# Side-chain preferences of a minibinder against a DUF7793 protein

The starting design is a 63-residue minibinder that lays its first and third helices against helices and loops of its target, a DUF7793 domain-containing protein from Flavobacteriaceae. All structures and binding outcomes here are predictions, untested by experiment.

Target sequence: MSNDQMKLENNASFWRDDSGILCCKLMNTNEAKKLDQLTAKKYLNAMKTLSKGQPVPILFDLRDVKGTISVEGAQHLARGLNNLEIAVCEVYVVNSFAINLLVRAYKRIYHTEIPYAIFNDLSKAKEHCLNYKKEFDHPTKLKS

Starting design: NLEGLSLKERKDIAEEGVFDSIMKVDEKEVRAKNPGLTEDEILEKLFDELFREHGVDSPEFHQ

Predicted starting complex, target first:
Amino acid sequence: MSNDQMKLENNASFWRDDSGILCCKLMNTNEAKKLDQLTAKKYLNAMKTLSKGQPVPILFDLRDVKGTISVEGAQHLARGLNNLEIAVCEVYVVNSFAINLLVRAYKRIYHTEIPYAIFNDLSKAKEHCLNYKKEFDHPTKLKS
Amino acid sequence: NLEGLSLKERKDIAEEGVFDSIMKVDEKEVRAKNPGLTEDEILEKLFDELFREHGVDSPEFHQ
């Protein structure tokens, strides 16, 4: 296996990129189907596996998402990420007004201590992830 | 069911209502109703309205 990648039911892809970002591309394109608790559990398992027991920046690419999330799915995902302590930060990439608002509502309702940010640009989102990872790994000095 | 809902059940219903209402937001309509506001100002205004409308910030649900 040349890359750490997990694909789940054609609805999501999870991988570690070369920079150490845990990338989660969600493709919930069926507007009639909400992200439910079972699906949230599968996503958490994939993220846990790919973190390899170390806190990592997590990037959620939501640009292809058209559906919403159920309360049970949202509760499980938020609680799970908080309890696993695998996220240095959560960075969201969105391209629509509704999904931006959805992320804001999700983070407000299920407040956690995990810092988050929302971007319209994948490159800026990844830059944010890397800056935060660098601070987390080497808070006083950068080793060359 | 006509039985009284628990606090958790009422909170879950309120939260689901917010998520469902978000997906029905018409961006063009919202922008037309809020001339002169930036995108961030509109998002904050909608956020507050949705939470108030569905009762998500009710003191009974928090703490």
């Amino acid at each position: 296996m040349s890359n750490d990648q997990m694909k789940l039911e054609n609805n999501a892809s999870f991988w570690r990129d070369d920079s150490g970002i845990l990338c989660c591309k969600l493709m919930n394109t069926n507007e009639a189907k909400k992200l439910d608790q079972l699906t949230a559990k599968k996503y958490l398992n994939a993220m846990k596996t790919l973190s390899k027991g170390q806190p990592v920046p997590i990037l959620f690419d939501l640009r292809d998402v058209k559906g919403t999330i159920s309360v049970e799915g949202a509760q499980h995902l938020a609680r799970g990420l908080n309890n696993l302590e695998i996220a240095v930060c959560e960075v969201y990439v969105v391209n629509s007004f509704a999904i931006n608002l959805l992320v804001r509502a999700y983070k407000r309702i299920y407040h956690t201590e995990i810092p988050y940010a929302i971007f319209n640009d994948l490159s800026k989102a990844k830059e944010h992830c890397l800056n935060y990872k660098k601070e987390f790994d080497h808070p006083t000095k950068l080793k060359s | 069911n006509l039985e009284g809902l628990s606090l958790k059940e009422r909170k879950d219903i309120a939260e689901e209502g917010v998520f469902d209402s978000i997906m029905k937001v018409d961006e063009k309509e919202v922008r037309a109703k809020n001339p002169g506001l930036t995108e961030d100002e509109i998002l904050e205004k909608l956020f507050d309205e949705l939470f108030r409308e569905h009762g998500v910030d009710s003191p009974e649900f928090h703490q």

On binder helix 1, Phe19 sits among hydrophobic target residues including Ile69, Leu102 and Tyr106, Ile22 meets target Ala98, Leu101 and Leu102, and Glu16 and Asp20 pair with target Lys34. Binder helix 3 follows the target helix from Phe97 to Ile109. Each mutant is compared with the baseline, the best design so far, and every swap is in the binder.

## The Phe97 patch of the target

The swap p.Glu27Val leaves predicted binding about the same. Glutamate and valine both touch target Phe97 from helix 2, suggesting that this contact needs no charge.

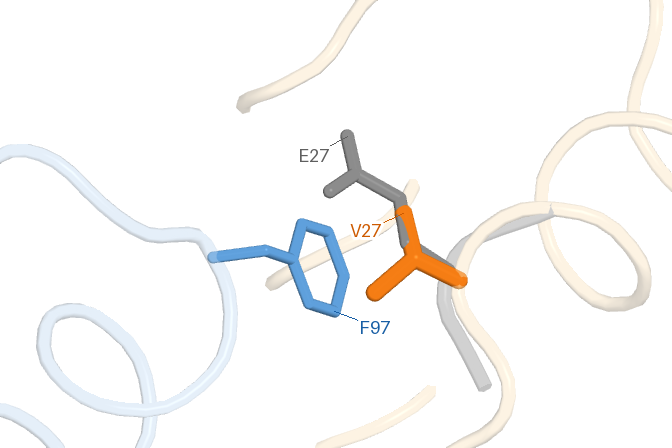
The p.Glu27Val swap beside target Phe97, with the old side chain gray, the new one orange and target residues blue. Only one of the repeated predictions is pictured each time, with dashes for its possible hydrogen bonds; only those that persist from model to model count as bonds in the text.

The mutant p.Glu39Ile + p.Ile42Leu ranks level with the baseline. In helix 3, Leu42 keeps the contact with target Phe97, while position 39 loses its steady contact with that ring, apparently at little cost. The starting design remains the baseline.

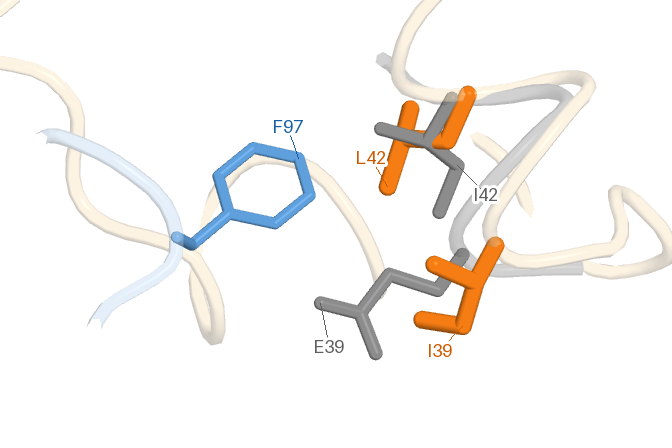
The p.Glu39Ile + p.Ile42Leu swaps with target Phe97.

## Binder helix 1 and the C-terminal loop

With p.Asp12Ser + p.Phe19Ile, predicted binding is weaker. Binder Ser12 loses the aspartate's hydrogen bond to target Gln75, and Ile19 reaches only Leu102 of the broad target pocket that phenylalanine filled. The hydrogen bond from binder Glu15 to target Tyr110 also disappears. An underfilled pocket is a plausible cause, although neither swap is tested alone.

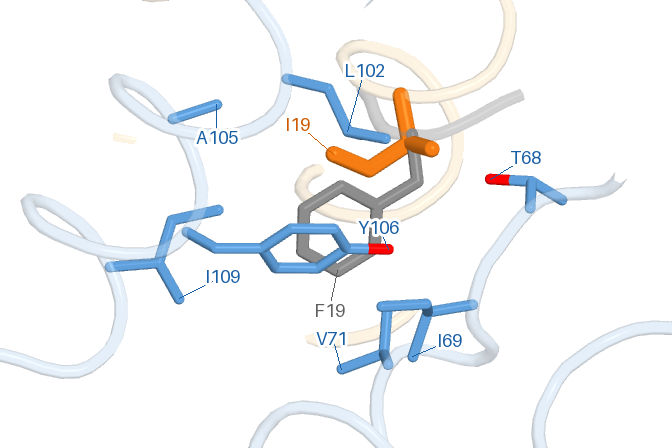
The p.Phe19Ile swap among target Ile69, Val71, Leu102, Ala105, Tyr106 and Ile109.

For p.Met23Ala, the prediction is essentially unchanged. Methionine rests against Thr68 in a target loop, whereas alanine only grazes it, so this contact seems to contribute little.

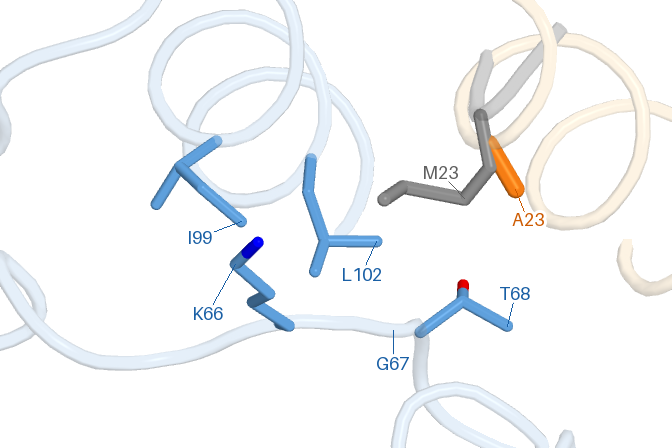
The p.Met23Ala swap near target Lys66, Gly67, Thr68, Ile99 and Leu102.

The pair p.Glu15Thr + p.Val56Tyr brings a predicted gain and becomes the baseline. Binder Thr15 gives up the hydrogen bond to target Tyr110 but still touches that residue and Ile109, and adds target Val71. In the binder loop, Tyr56 meets target Ile109 as valine did. Elsewhere, binder Asp12 loses its bond to target Gln75, and binder Phe19 leaves target Val71. Better nonpolar coverage may outweigh these losses, but the credit cannot be divided between the swaps.

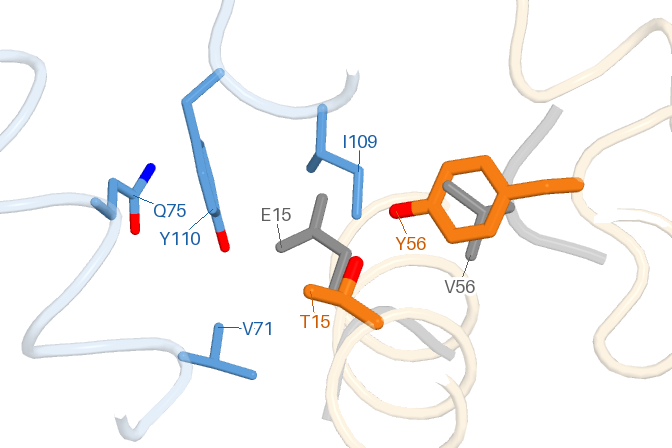
The p.Glu15Thr + p.Val56Tyr swaps with target Val71, Gln75, Ile109 and Tyr110.

## Along the target helix from Phe97 to Ile109

Combining p.Glu27Leu + p.Tyr56His makes no appreciable difference to the ranking. Binder Leu27 preserves the contact with target Phe97, and His56 the one with target Ile109, consistent with both sites accepting varied chemistry. Neither swap is kept.

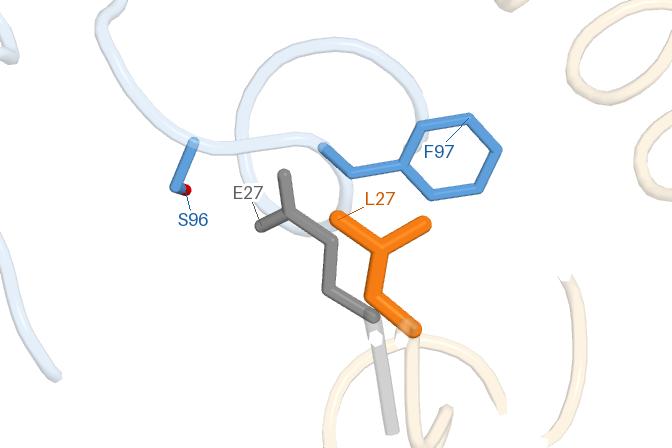
The p.Glu27Leu swap beside target Ser96 and Phe97.

The mutant p.Val18Tyr is a poorer predicted binder. Valine in helix 1 scarcely reaches target Ala105, while tyrosine lies against both Ala105 and Ile109. Binder Phe51, however, loses its own contact with target Ile109, so the added ring may crowd a surface that is already served.

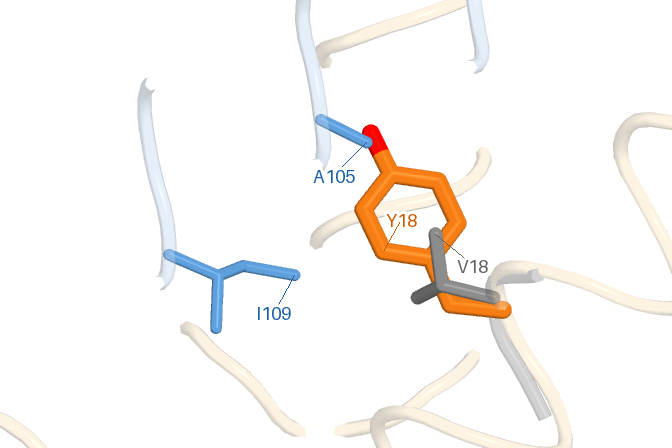
The p.Val18Tyr swap with target Ala105 and Ile109.

Predicted binding holds steady with p.Leu43Tyr. Like leucine, tyrosine in this helix 3 position contacts target Phe97, Asn100, Leu101 and Arg104, and it adds a hydrogen bond to Asn100. That bond may only repay the cost of removing water from the polar groups. The baseline retains leucine.

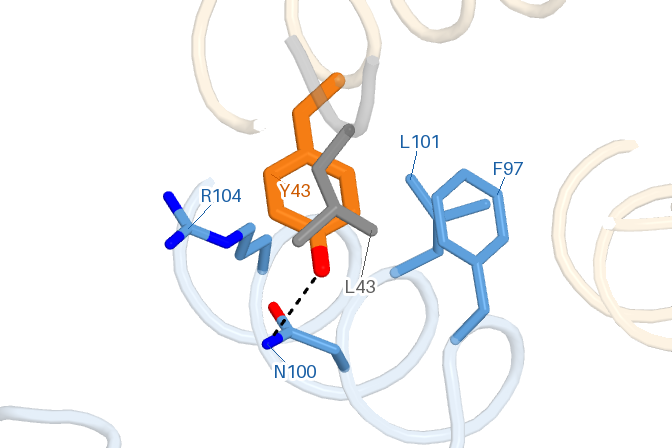
The p.Leu43Tyr swap among target Phe97, Asn100, Leu101 and Arg104.

The mutant p.Leu46Lys + p.Phe51Ile ranks higher, and both helix 3 swaps are carried forward. Each new side chain touches less of the target: Lys46 keeps target Leu101 but drops Phe97, and Ile51 keeps target Ile109 but drops Ala105 and Arg108. Binder Phe19 also leaves target Ile109. Meanwhile, binder Glu44 gains a salt bridge to target Arg108. Removing the ring may free the arginine to pair, though the effects of the two swaps are not separated.

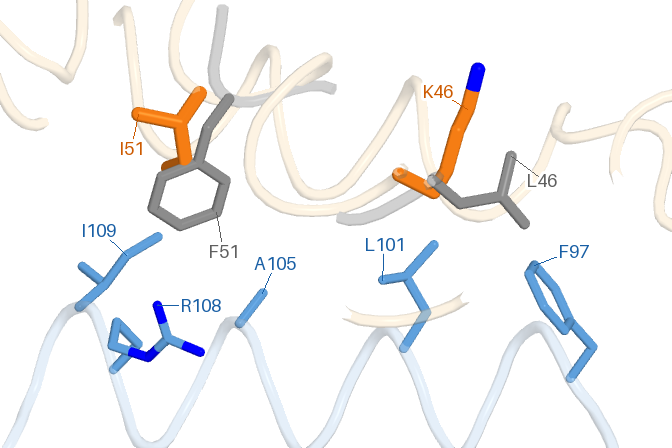
The p.Leu46Lys + p.Phe51Ile swaps with target Phe97, Leu101, Ala105, Arg108 and Ile109.

The swap p.Ile22Tyr causes a large predicted loss. Isoleucine fits against target Ala98, Leu101 and Leu102. Tyrosine abandons Leu101, extends to target Thr68 and Ile99, and hydrogen-bonds to the backbone of target Gly67. Binder Met23 loses target Thr68, while binder Phe19 gains a backbone hydrogen bond to it. The bulkier side chain probably disturbs the seating of helix 1 more than the new bonds can offset.

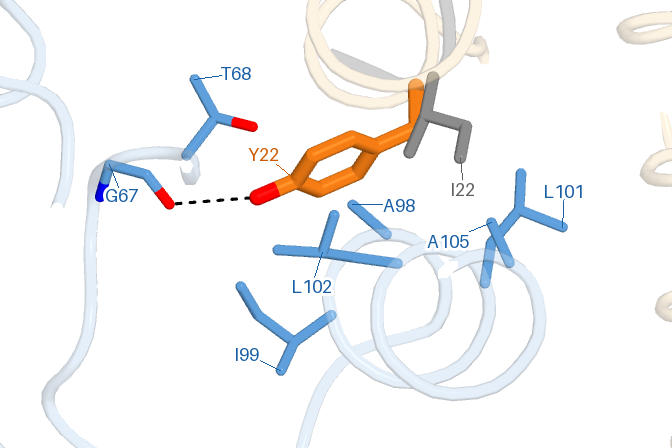
The p.Ile22Tyr swap among target Gly67, Thr68, Ala98, Ile99, Leu101 and Leu102.

## The basic side chains of the target

Predicted binding weakens with p.Glu44Ser. From helix 3, glutamate forms salt bridges with target Arg104 and Arg108, whereas the short, neutral serine merely brushes Arg104. Because this swap stands alone, it gives good reason to think that the charge pairing matters.

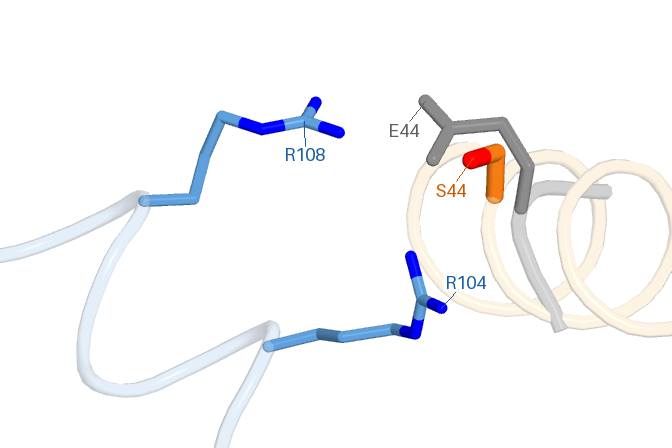
The p.Glu44Ser swap with target Arg104 and Arg108.

The combination p.Glu16His + p.Asp48Glu ranks lower than the baseline. Binder Glu16, here only marginally in touch with target Lys34 and Val71, becomes a histidine resting on Val71. Binder Glu48 forms a salt bridge to target Arg108, which aspartate hardly reached, but binder Phe19 loses target Tyr110. The contacts do not clearly explain the result, though an added salt bridge evidently guarantees no gain.

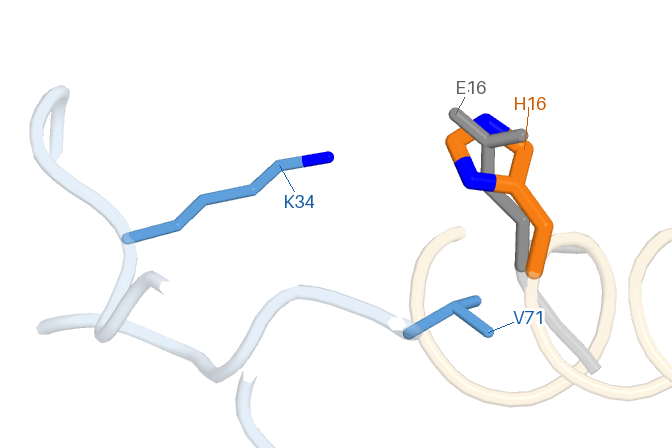
The p.Glu16His swap near target Lys34 and Val71.

With p.Leu43Ala + p.Glu44Gln, the design is a poorer predicted binder. Binder Ala43 keeps target Arg104 but loses Phe97, Asn100 and Leu101, and binder Gln44 replaces the salt bridges with a hydrogen bond to Arg104. New contacts from binder Val30 and Lys46 to target Phe97 do not compensate. The loss of charge echoes the serine mutant, although reduced nonpolar contact may also contribute.

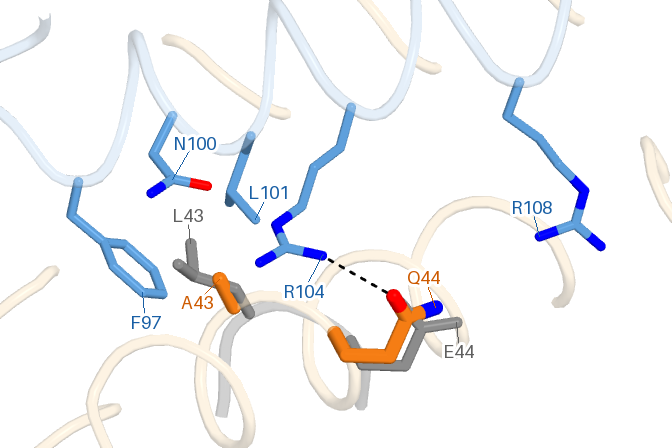
The p.Leu43Ala + p.Glu44Gln swaps with target Phe97, Asn100, Leu101, Arg104 and Arg108.

## The surfaces around target Ile109 and Phe97

For p.Thr15Leu + p.Val18Tyr, predicted binding is far weaker. Binder Leu15 keeps target Val71 and Ile109 but loses Tyr110, and Tyr18 again settles on target Ala105 and Ile109. Binder Phe19 loses target Ala105 and Tyr106, and binder Asp12 approaches the like-charged target Glu72, although binder Glu16 gains a hydrogen bond to the backbone of target Val71. Added bulk may shift helix 1. Tyr18 alone was unfavorable on an earlier baseline, so the share due to Leu15 is uncertain.

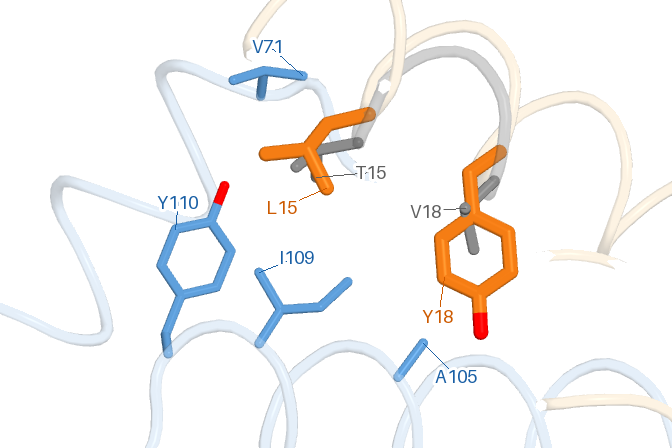
The p.Thr15Leu + p.Val18Tyr swaps with target Val71, Ala105, Ile109 and Tyr110.

The mutant p.Glu39Tyr + p.Tyr56Phe ranks about the same and is not retained. Binder Tyr39 lies against target Phe97, which glutamate only skimmed, and Phe56 maintains the contact with target Ile109. Binder Val25 and Lys46 gain target Leu101 and Phe97, respectively, while binder Glu44 loses its bridge to target Arg108. These changes may cancel.

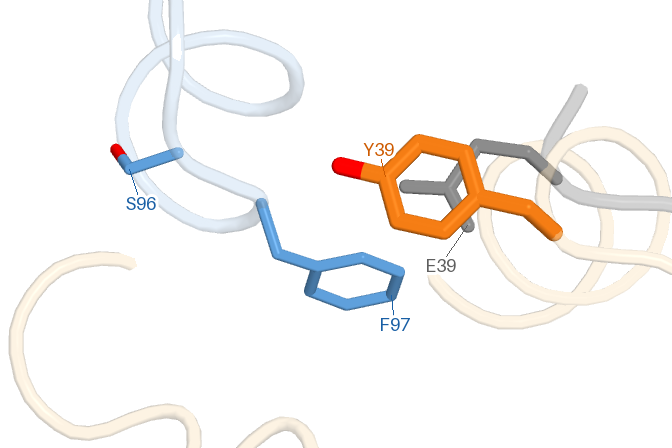
The p.Glu39Tyr swap beside target Ser96 and Phe97.

The swap p.Tyr56Leu yields a better predicted binder and is kept. Both side chains touch target Ile109 from the binder loop, so the contacts leave the gain unexplained. Leucine may simply fit that aliphatic surface more closely.

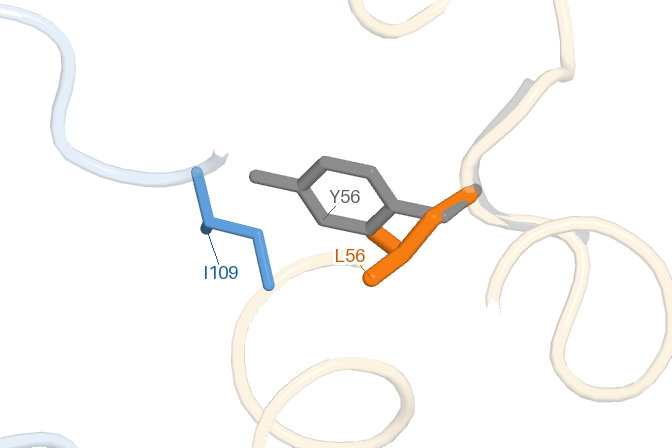
The p.Tyr56Leu swap with target Ile109.

## The interface as a whole

This last mutant is the best of the series and ranks far higher than the starting design, from which it differs by p.Glu15Thr + p.Leu46Lys + p.Phe51Ile + p.Val56Leu. Its interface is predicted with confidence.

Final design: NLEGLSLKERKDIATEGVFDSIMKVDEKEVRAKNPGLTEDEILEKKFDELIREHGLDSPEFHQ

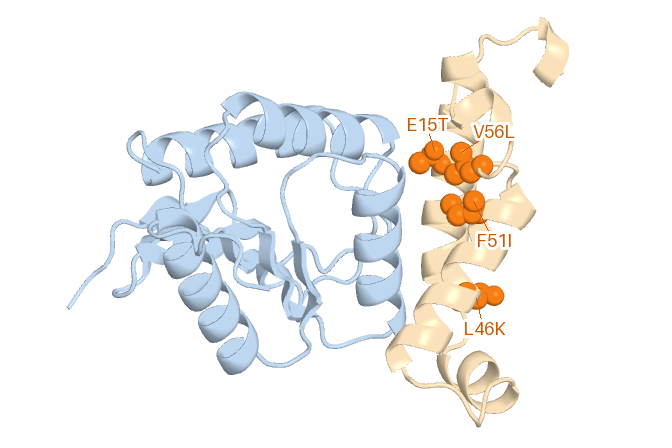
The final complex, with the target pale blue, the binder pale orange and side chains that differ from the start as orange spheres.

Against this target, the predictions favor a closely fitted hydrophobic center bordered by acidic side chains. In the binder, the center comprises aromatic Phe19 and Phe47, aliphatic Ile22, and a substantial side chain at position 43, either leucine or tyrosine. Binder Thr15, Ile51 and Leu56 gather around target Ile109, although only the leucine's benefit is shown in isolation. Binder Glu44, facing target Arg104 and Arg108, is the best-supported charge. The modelled interface also pairs binder Glu16 and Asp20 with target Lys34, and binder Asp40 with target Arg104.

Binder positions 23, 27, 39 and 42 tolerate the swaps tried. The predictions argue against tyrosine at positions 18 and 22, against removing the charge at 44 and, on the weaker evidence of paired swaps, against shrinking the side chains at 19 and 43.